The target is a response regulatory domain-containing protein from Alphaproteobacteria.

Target sequence (residues cited without a prefix): MNRRSPLADKRILVVEDEYFIARDLERMLRAADAIVVGPVATLEQGLTLAETQPIDAAVLDVNLAGERAFEIADRLSARDVPWTFLTGYDEWALPAAYRSASIVAKPFQADRIIRAIHALMPDKGRA

Starting antibody Fv (H: heavy, L: light, each numbered sequentially): VH: QVQLVQSGAEVKKPGASVKVSCKAFGYTFTSFLIHWVRQAPGQGLEWVGWINPNNGDTNYAQKFQGRVTMTRDTSISTAYMELSRLRSDDTAVYYCARSMYAPHFLTIWGQGTMVTVSS VL: DIQMTQSPSSVSASVGDRVTIACRASESVERYVNWYQQRPGKAPQLLIYAASNLFSGVPSRFSGSGSGTDFTLTINSLQPEDFATYYCQQINSSPLTFGGGTKLEIK

Predicted structure:
Amino acid sequence: MNRRSPLADKRILVVEDEYFIARDLERMLRAADAIVVGPVATLEQGLTLAETQPIDAAVLDVNLAGERAFEIADRLSARDVPWTFLTGYDEWALPAAYRSASIVAKPFQADRIIRAIHALMPDKGRA
Amino acid sequence: QVQLVQSGAEVKKPGASVKVSCKAFGYTFTSFLIHWVRQAPGQGLEWVGWINPNNGDTNYAQKFQGRVTMTRDTSISTAYMELSRLRSDDTAVYYCARSMYAPHFLTIWGQGTMVTVSS
Amino acid sequence: DIQMTQSPSSVSASVGDRVTIACRASESVERYVNWYQQRPGKAPQLLIYAASNLFSGVPSRFSGSGSGTDFTLTINSLQPEDFATYYCQQINSSPLTFGGGTKLEIK
Repeated sequence: MNRRSPLADKRILVVEDEYFIARDLERMLRAADAIVVGPVATLEQGLTLAETQPIDAAVLDVNLAGERAFEIADRLSARDVPWTFLTGYDEWALPAAYRSASIVAKPFQADRIIRAIHALMPDKGRA
Repeated sequence: QVQLVQSGAEVKKPGASVKVSCKAFGYTFTSFLIHWVRQAPGQGLEWVGWINPNNGDTNYAQKFQGRVTMTRDTSISTAYMELSRLRSDDTAVYYCARSMYAPHFLTIWGQGTMVTVSS
Repeated sequence: DIQMTQSPSSVSASVGDRVTIACRASESVERYVNWYQQRPGKAPQLLIYAASNLFSGVPSRFSGSGSGTDFTLTINSLQPEDFATYYCQQINSSPLTFGGGTKLEIK
């Protein structure tokens, strides 16, 4: 029995404009004992949280109500905060600058998103 | 106190190899890429490549393909760059720098390692 | 390979001046250009990321702009500590090429 979830006490930013997806993400993360920052639905709200809040990792929808999450990703990367994209377009390319980025395809199961986020934060460089 | 600390200066003959180390402190080594950038005396910056310390994947500038090898030892949080078949025009300061996996913002730099190649 | 052409190669200016440094990419790099400052004898330090974003701790007199192929770094009200060499770097595609540098000298 795993008494300590892999994301316990980790602060996870969620930027996602689709209500049911955001709700599902929040539920999945809370079931893994994470602290959810957000969810927020807009580029502006996401940028504010990415700049001002203590965040251990982030989950970013690529397409935020006709805007793109790339500016949020850049802010997080400049702060050395890991993140993953959520995308419904597995085959279409992100801008080349994000070729090495973590991606989770929609639809996803709880275990997939939790593993993806956990992989972003390996414990003390242990391989 | 995040930092990258590099090995000391090297003097080599043409045709030899050099291996420069870059030890990471104060952060999770495998969560960031390590880039190598060199600078010949009085010249500009030249990107050599990067290594992903988590899985060992590398990306080299074509100019160095076949002569450069980047490796890491995660147990001591250290990245390495080895350059073989040295020529006098490989004389440079070699920097390591780190970025997130994407985008490649080089936010922290090592102090540099002078490599001198002379007959 | 994407070439980054930086101009001028050097500039002399006085404290308080406004200085603009240009960088041109040989093909579109969208907004994926960084700017670095290198003081004599020191490693480079990140100033601007993704064309226009000020890196943490960098004074607000520094600013960046541009997209596509044409980019600028501007220093408003030059200070003595700004005497350095400045480099642009594209990070849109490998190899992650630097410009040739601009040496900023104080008159």

All structures and outcomes here are computed predictions, and none has been tested by experiment.

## Variant 1

The starting design, our first template, receives H:H104T + L:I91F + L:N92M. The old residues are peripheral: H:His104 grazes Ser100, L:Ile91 grazes Ala97, and L:Asn92 just reaches Ala96 and Ala97.

The variant is predicted to bind worse and is dropped. L:Phe91 rests on Ala97 and some packing appears elsewhere, but H:Thr104 has no stable partner and H:Ala102 loses its backbone hydrogen bond to Ser77. That loss may outweigh the added packing.

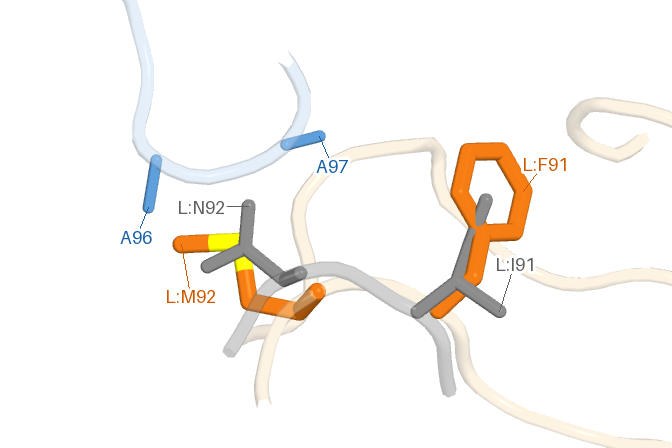
L:N92M and L:I91F near Ala96 and Ala97, with old side chains in gray, new ones in orange and target residues in blue. These views use one predicted model apiece and draw its polar contacts as dashes; only those that persist from model to model count as bonds in the text.

## Variant 2

The mutations are H:T28E + L:Y32L + L:F55Y. In the template, H:Thr28 lies against Pro122, L:Tyr32 covers Ala97 and Tyr98, and L:Phe55 brushes Ala78.

Together they are predicted to strengthen binding, and this becomes the template. Each new residue keeps the same partners, while H:Tyr101 gains packing against Ser100. That may help, but the contacts do not single out a responsible mutation.

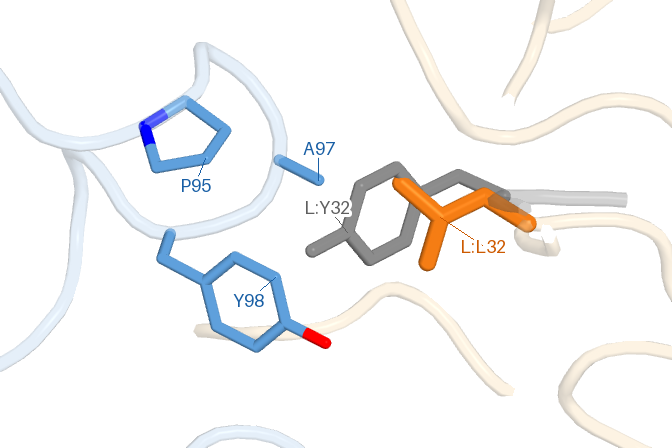
L:Y32L beside Pro95, Ala97 and Tyr98.

## Variant 3

H:M100N + H:P103F + L:N53D replaces a methionine lying across Ser77, Asp80 and Pro82, a proline against Tyr98, and an asparagine hydrogen-bonded to Arg75.

Predicted binding is far weaker, so the template stays. The model cannot place this variant reliably, leaving its contacts unknown. Exchanging a rigid proline for a bulky phenylalanine could distort CDR-H3, though the other mutations may contribute.

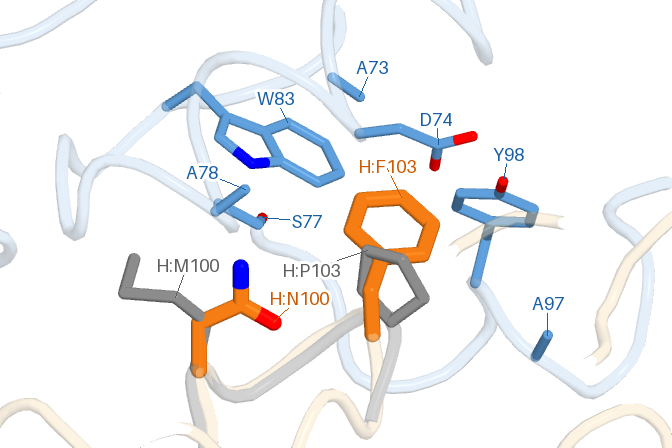
H:P103F and H:M100N overlaid on the template's pose, near Asp74, Ser77, Trp83 and Tyr98.

## Variant 4

Next is H:R98E + H:Y101Q + L:N92F. H:Arg98 forms a salt bridge with Asp80, H:Tyr101 leans on Ser100, and L:Asn92 skims Ala96 and Ala97.

This variant is predicted to bind much worse and is set aside. H:Gln101 and L:Phe92 make only glancing contact, and H:Glu98 puts a negative charge next to Asp80. Turning an attraction into a repulsion is the likeliest cause.

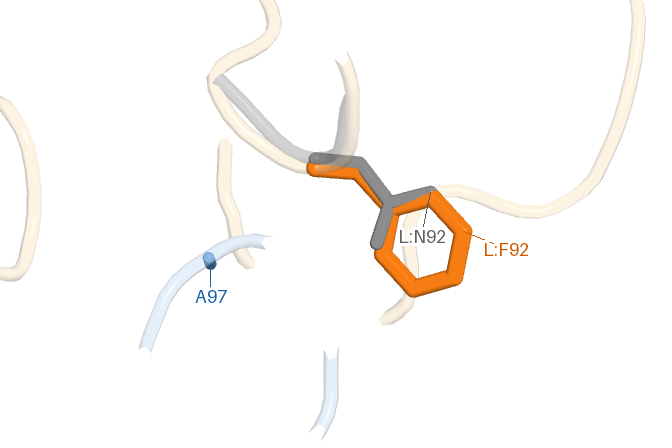
L:N92F next to Ala97.

## Variant 5

H:R98L + H:F105I + L:N53Y alters the arginine paired with Asp80, the phenylalanine spanning Asp74, Ser77 and Ala78, and the asparagine bonded to Arg75.

The combination is predicted to weaken binding greatly and is not kept. No dependable pose emerges. Leucine cannot form the salt bridge, and isoleucine probably covers the target helix less well than a flat ring does.

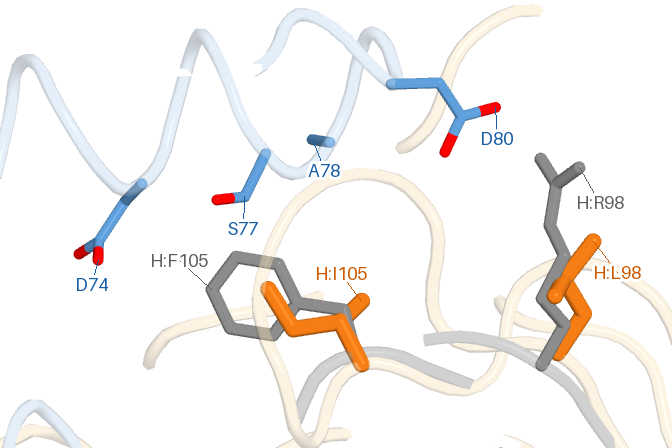
H:F105I and H:R98L placed on the template's pose, with Asp74, Ser77, Ala78 and Asp80.

## Variant 6

This variant carries H:S31G + H:Y101G + L:R31Y. H:Ser31 just reaches Leu120, H:Tyr101 sits against Ser100, and in this template L:Arg31 only grazes Glu71 and Asp74.

It is predicted to bind worse, leaving the template unchanged. H:Gly31 loses contact, yet the H:Gly101 backbone hydrogen-bonds to Ser100, and L:Tyr31 to Asp74 and Tyr98. The flexibility of the glycines, or the loss of a positive charge near acidic residues, may cost more than these bonds return.

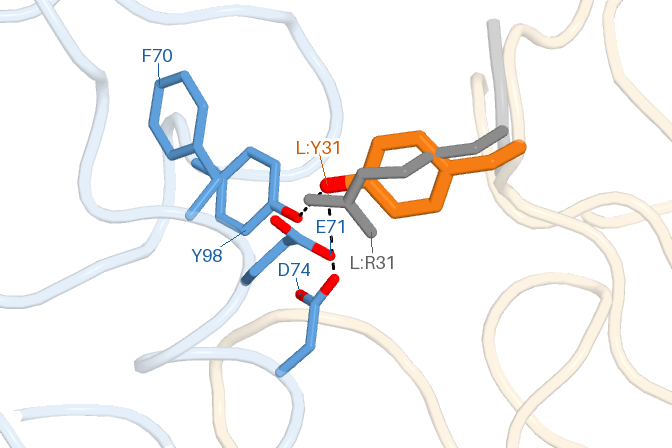
L:R31Y among Phe70, Glu71, Asp74 and Tyr98.

## Variant 7

The set is H:E28A + H:P103N + H:F105M + L:A50Y. H:Glu28 meets Pro122, H:Pro103 meets Tyr98, H:Phe105 covers Asp74, Ser77 and Ala78, and L:Ala50 lightly contacts Asp74.

Binding is predicted to be far weaker, and the set is discarded. With no trustworthy pose, contacts offer no explanation. Plausibly, flexible side chains cannot hold the shape that the proline and phenylalanine give CDR-H3.

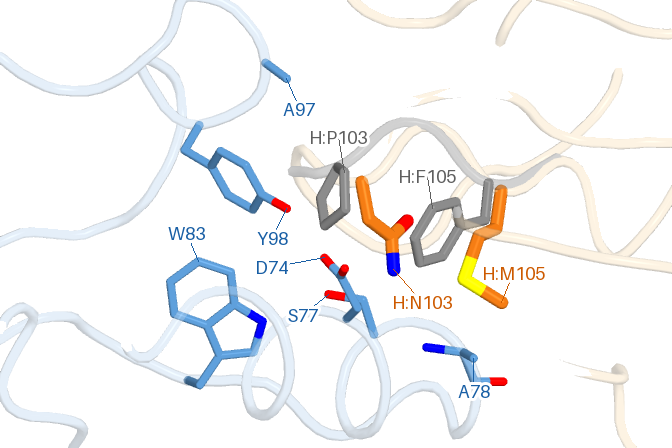
H:P103N and H:F105M superimposed on the template's pose, near Asp74, Ser77, Ala78 and Tyr98.

## Variant 8

Here the mutations are H:M100R + H:A102G + L:S93D. H:Met100 contacts Ser77, Asp80 and Pro82. H:Ala102 nestles against Tyr98 and Ala101 while its backbone bonds to Ser77, and L:Ser93 has no regular partner.

The variant is predicted to bind far worse and is not adopted. H:Arg100 still reaches Ser77 and Pro82, and L:Asp93 brushes Ala96, but H:Gly102 loses both the hydrogen bond and the close packing. This suggests that the alanine's methyl group helps seat the loop.

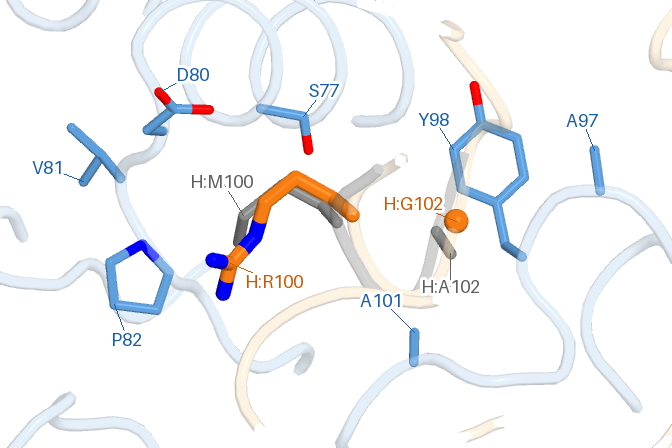
H:A102G and H:M100R with Ser77, Asp80, Pro82, Tyr98 and Ala101.

## Variant 9

H:M100P + H:Y101T + H:A102Y + L:R31F rewrites a heavy-chain stretch that contacts Ser77, Asp80, Pro82, Tyr98, Ser100 and Ala101. It also replaces the arginine on the fringe of Glu71 and Asp74.

These mutations are predicted to weaken binding sharply, and the template stands. The binder's position is uncertain. Tyrosine may be too large for the alanine's niche, and H:Pro100 could strain the backbone.

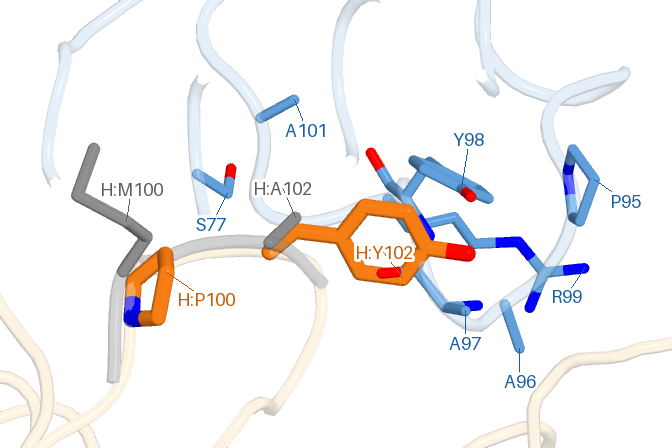
H:A102Y and H:M100P laid over the template's pose, near Ser77, Ala97, Tyr98 and Ala101.

## Variant 10

H:F105H + L:N53W + L:N92L changes the ring over Asp74, Ser77 and Ala78, the hydrogen-bond partner of Arg75, and a loose neighbor of Ala96 and Ala97.

Much worse binding is predicted, so none is carried forward. The model settles on no reliable arrangement. Histidine's smaller, more polar ring may suit the helix poorly, and tryptophan may crowd Arg75.

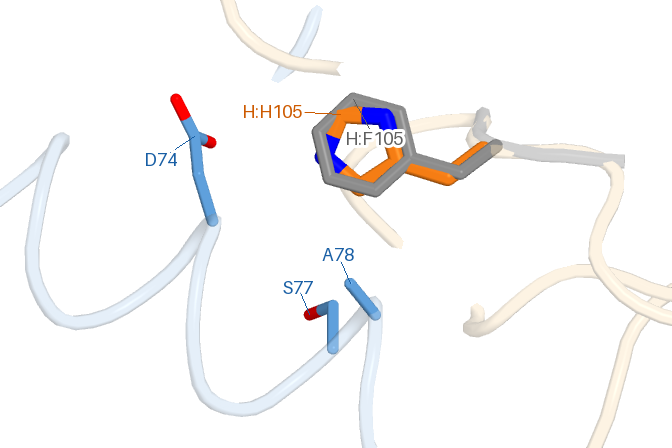
H:F105H beside Asp74, Ser77 and Ala78.

## Variant 11

In H:E28L + H:Y101A + L:N92L, the outgoing glutamate rests on Pro122, the tyrosine rests on Ser100, and the asparagine skims Ala96 and Ala97.

This variant is predicted to bind worse and is dropped. Both leucines keep the earlier contacts, but H:Ala101 hardly reaches Ser100, and H:Ala102 loses its packing against the target's Ala101. Trimming the tyrosine may loosen the adjacent part of the loop.

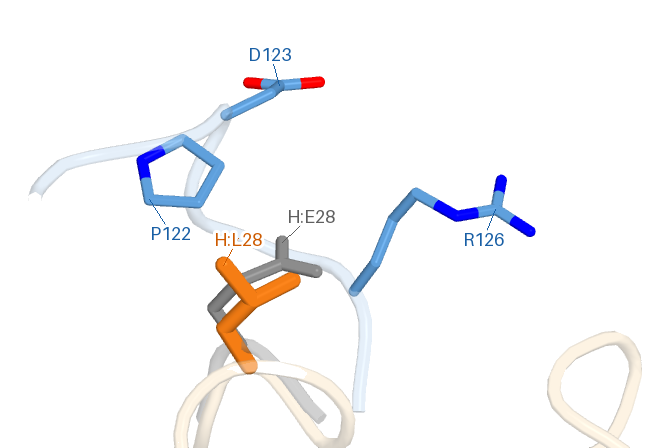
H:E28L near Pro122, Asp123 and Arg126.

## Variant 12

The template receives H:L33F + H:M100R + H:Y101P. H:Leu33 makes no lasting contact, H:Met100 lies over Ser77, Asp80 and Pro82, and H:Tyr101 meets Ser100.

The result is predicted to bind better and becomes the template. H:Phe33 adds packing against Ser100, while H:Arg100 and H:Pro101 retain their predecessors' partners. Proline may stiffen the loop in a useful shape, though no mutation is tested alone. H:M100R also appears in variant 8, which points suspicion there toward its companions, especially H:A102G.

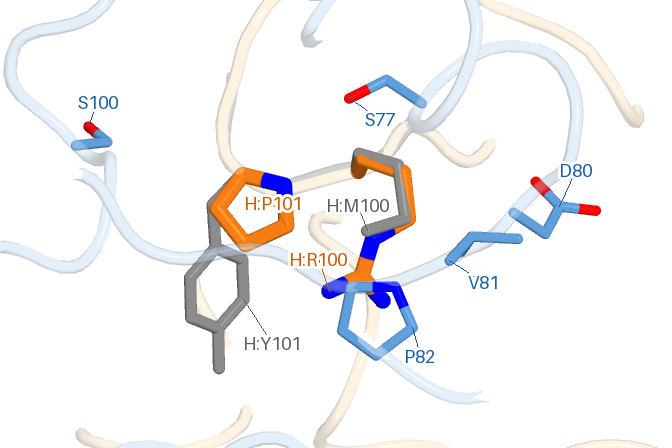
H:M100R and H:Y101P with Ser77, Asp80, Pro82 and Ser100.

## Variant 13

H:E28T + H:F32Y + L:L32Y + L:P95S includes two reversions to starting residues. H:Glu28 contacts Pro122, H:Phe32 contacts Asp80, L:Leu32 now packs only against Ala97, and L:Pro95 has no stable target partner.

The set is predicted to strengthen binding and is carried forward. H:Tyr32 adds a hydrogen bond to Asp80, and L:Tyr32 spreads over Pro95, Ala97 and Tyr98 while bonding to Tyr98. L:Asn92 gains hydrogen bonds to the backbone of Ala96 and Ala97. H:Thr28 keeps Pro122, and L:Ser95 remains unengaged. The new polar contacts probably outweigh the packing lost between H:Arg100 and Asp80 and between H:Pro101 and Ser100.

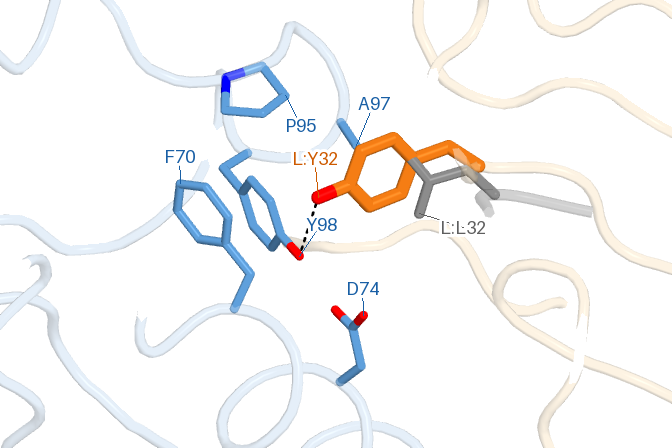
L:L32Y among Phe70, Asp74, Pro95, Ala97 and Tyr98.

## Variant 14

The mutations are H:T28Y + H:A102L + H:P103S. H:Thr28 touches Pro122, H:Ala102 bonds to Ser77 and fits against Tyr98 and Ala101, and H:Pro103 lies on Asp74 and Tyr98.

This variant is predicted to bind far worse, and the template is retained. Its pose is too uncertain to read. Leucine may overfill the alanine's space, while serine removes the proline's rigidity.

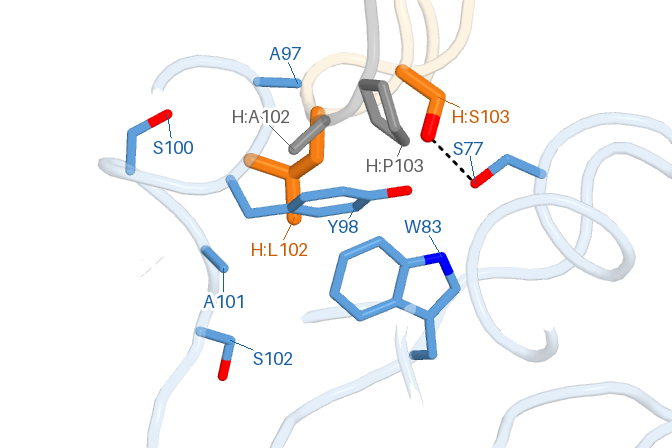
H:A102L and H:P103S overlaid on the template's pose, near Ser77, Trp83, Tyr98 and Ala101.

## What the target favors

Variant 13 is the best design and is predicted to bind far better than the start. Its net mutations are H:F32Y + H:L33F + H:M100R + H:Y101P + L:F55Y + L:P95S.

Final sequence: VH: QVQLVQSGAEVKKPGASVKVSCKAFGYTFTSYFIHWVRQAPGQGLEWVGWINPNNGDTNYAQKFQGRVTMTRDTSISTAYMELSRLRSDDTAVYYCARSRPAPHFLTIWGQGTMVTVSS VL: DIQMTQSPSSVSASVGDRVTIACRASESVERYVNWYQQRPGKAPQLLIYAASNLYSGVPSRFSGSGSGTDFTLTINSLQPEDFATYYCQQINSSSLTFGGGTKLEIK

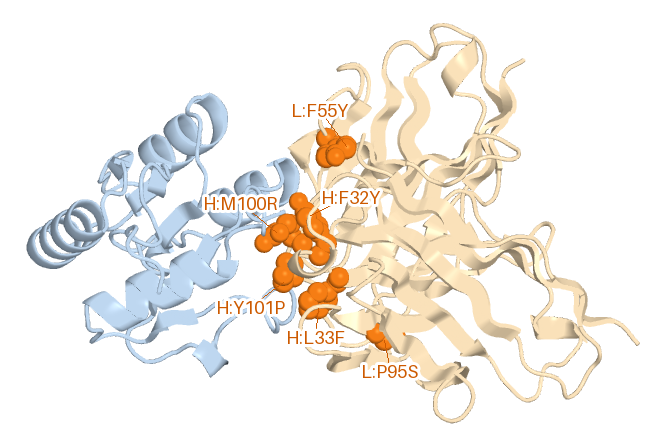
The whole final complex, with the target in pale blue, the binder in pale orange and side chains that differ from the start as orange spheres.

Because mutations always come in groups, preferences at single positions are inferred. The predictions favor a CDR-H3 that fits closely between the Asp74 to Ala78 helical face and the Tyr98 loop. It uses a small H:Ala102 with its backbone bonded to Ser77, a rigid H:Pro103 and a nonpolar aromatic H:Phe105. Positions H:100 and H:101 allow more variety, accepting arginine and proline as well as the original methionine and tyrosine.

Around this core, the favored design pairs acidic residues with positive charges: H:Arg98 with Asp80, and L:Arg31 with Asp74. H:Tyr32 and L:Tyr32 combine packing with hydrogen bonds, while the small amides L:Asn53 and L:Asn92 engage Arg75 and the loop backbone, respectively.

The predictions argue against a negative charge facing Asp80, glycine or bulky residues at H:102, and replacing H:Arg98, H:Pro103 or H:Phe105. Every variant that alters one of these four positions is predicted to bind far worse.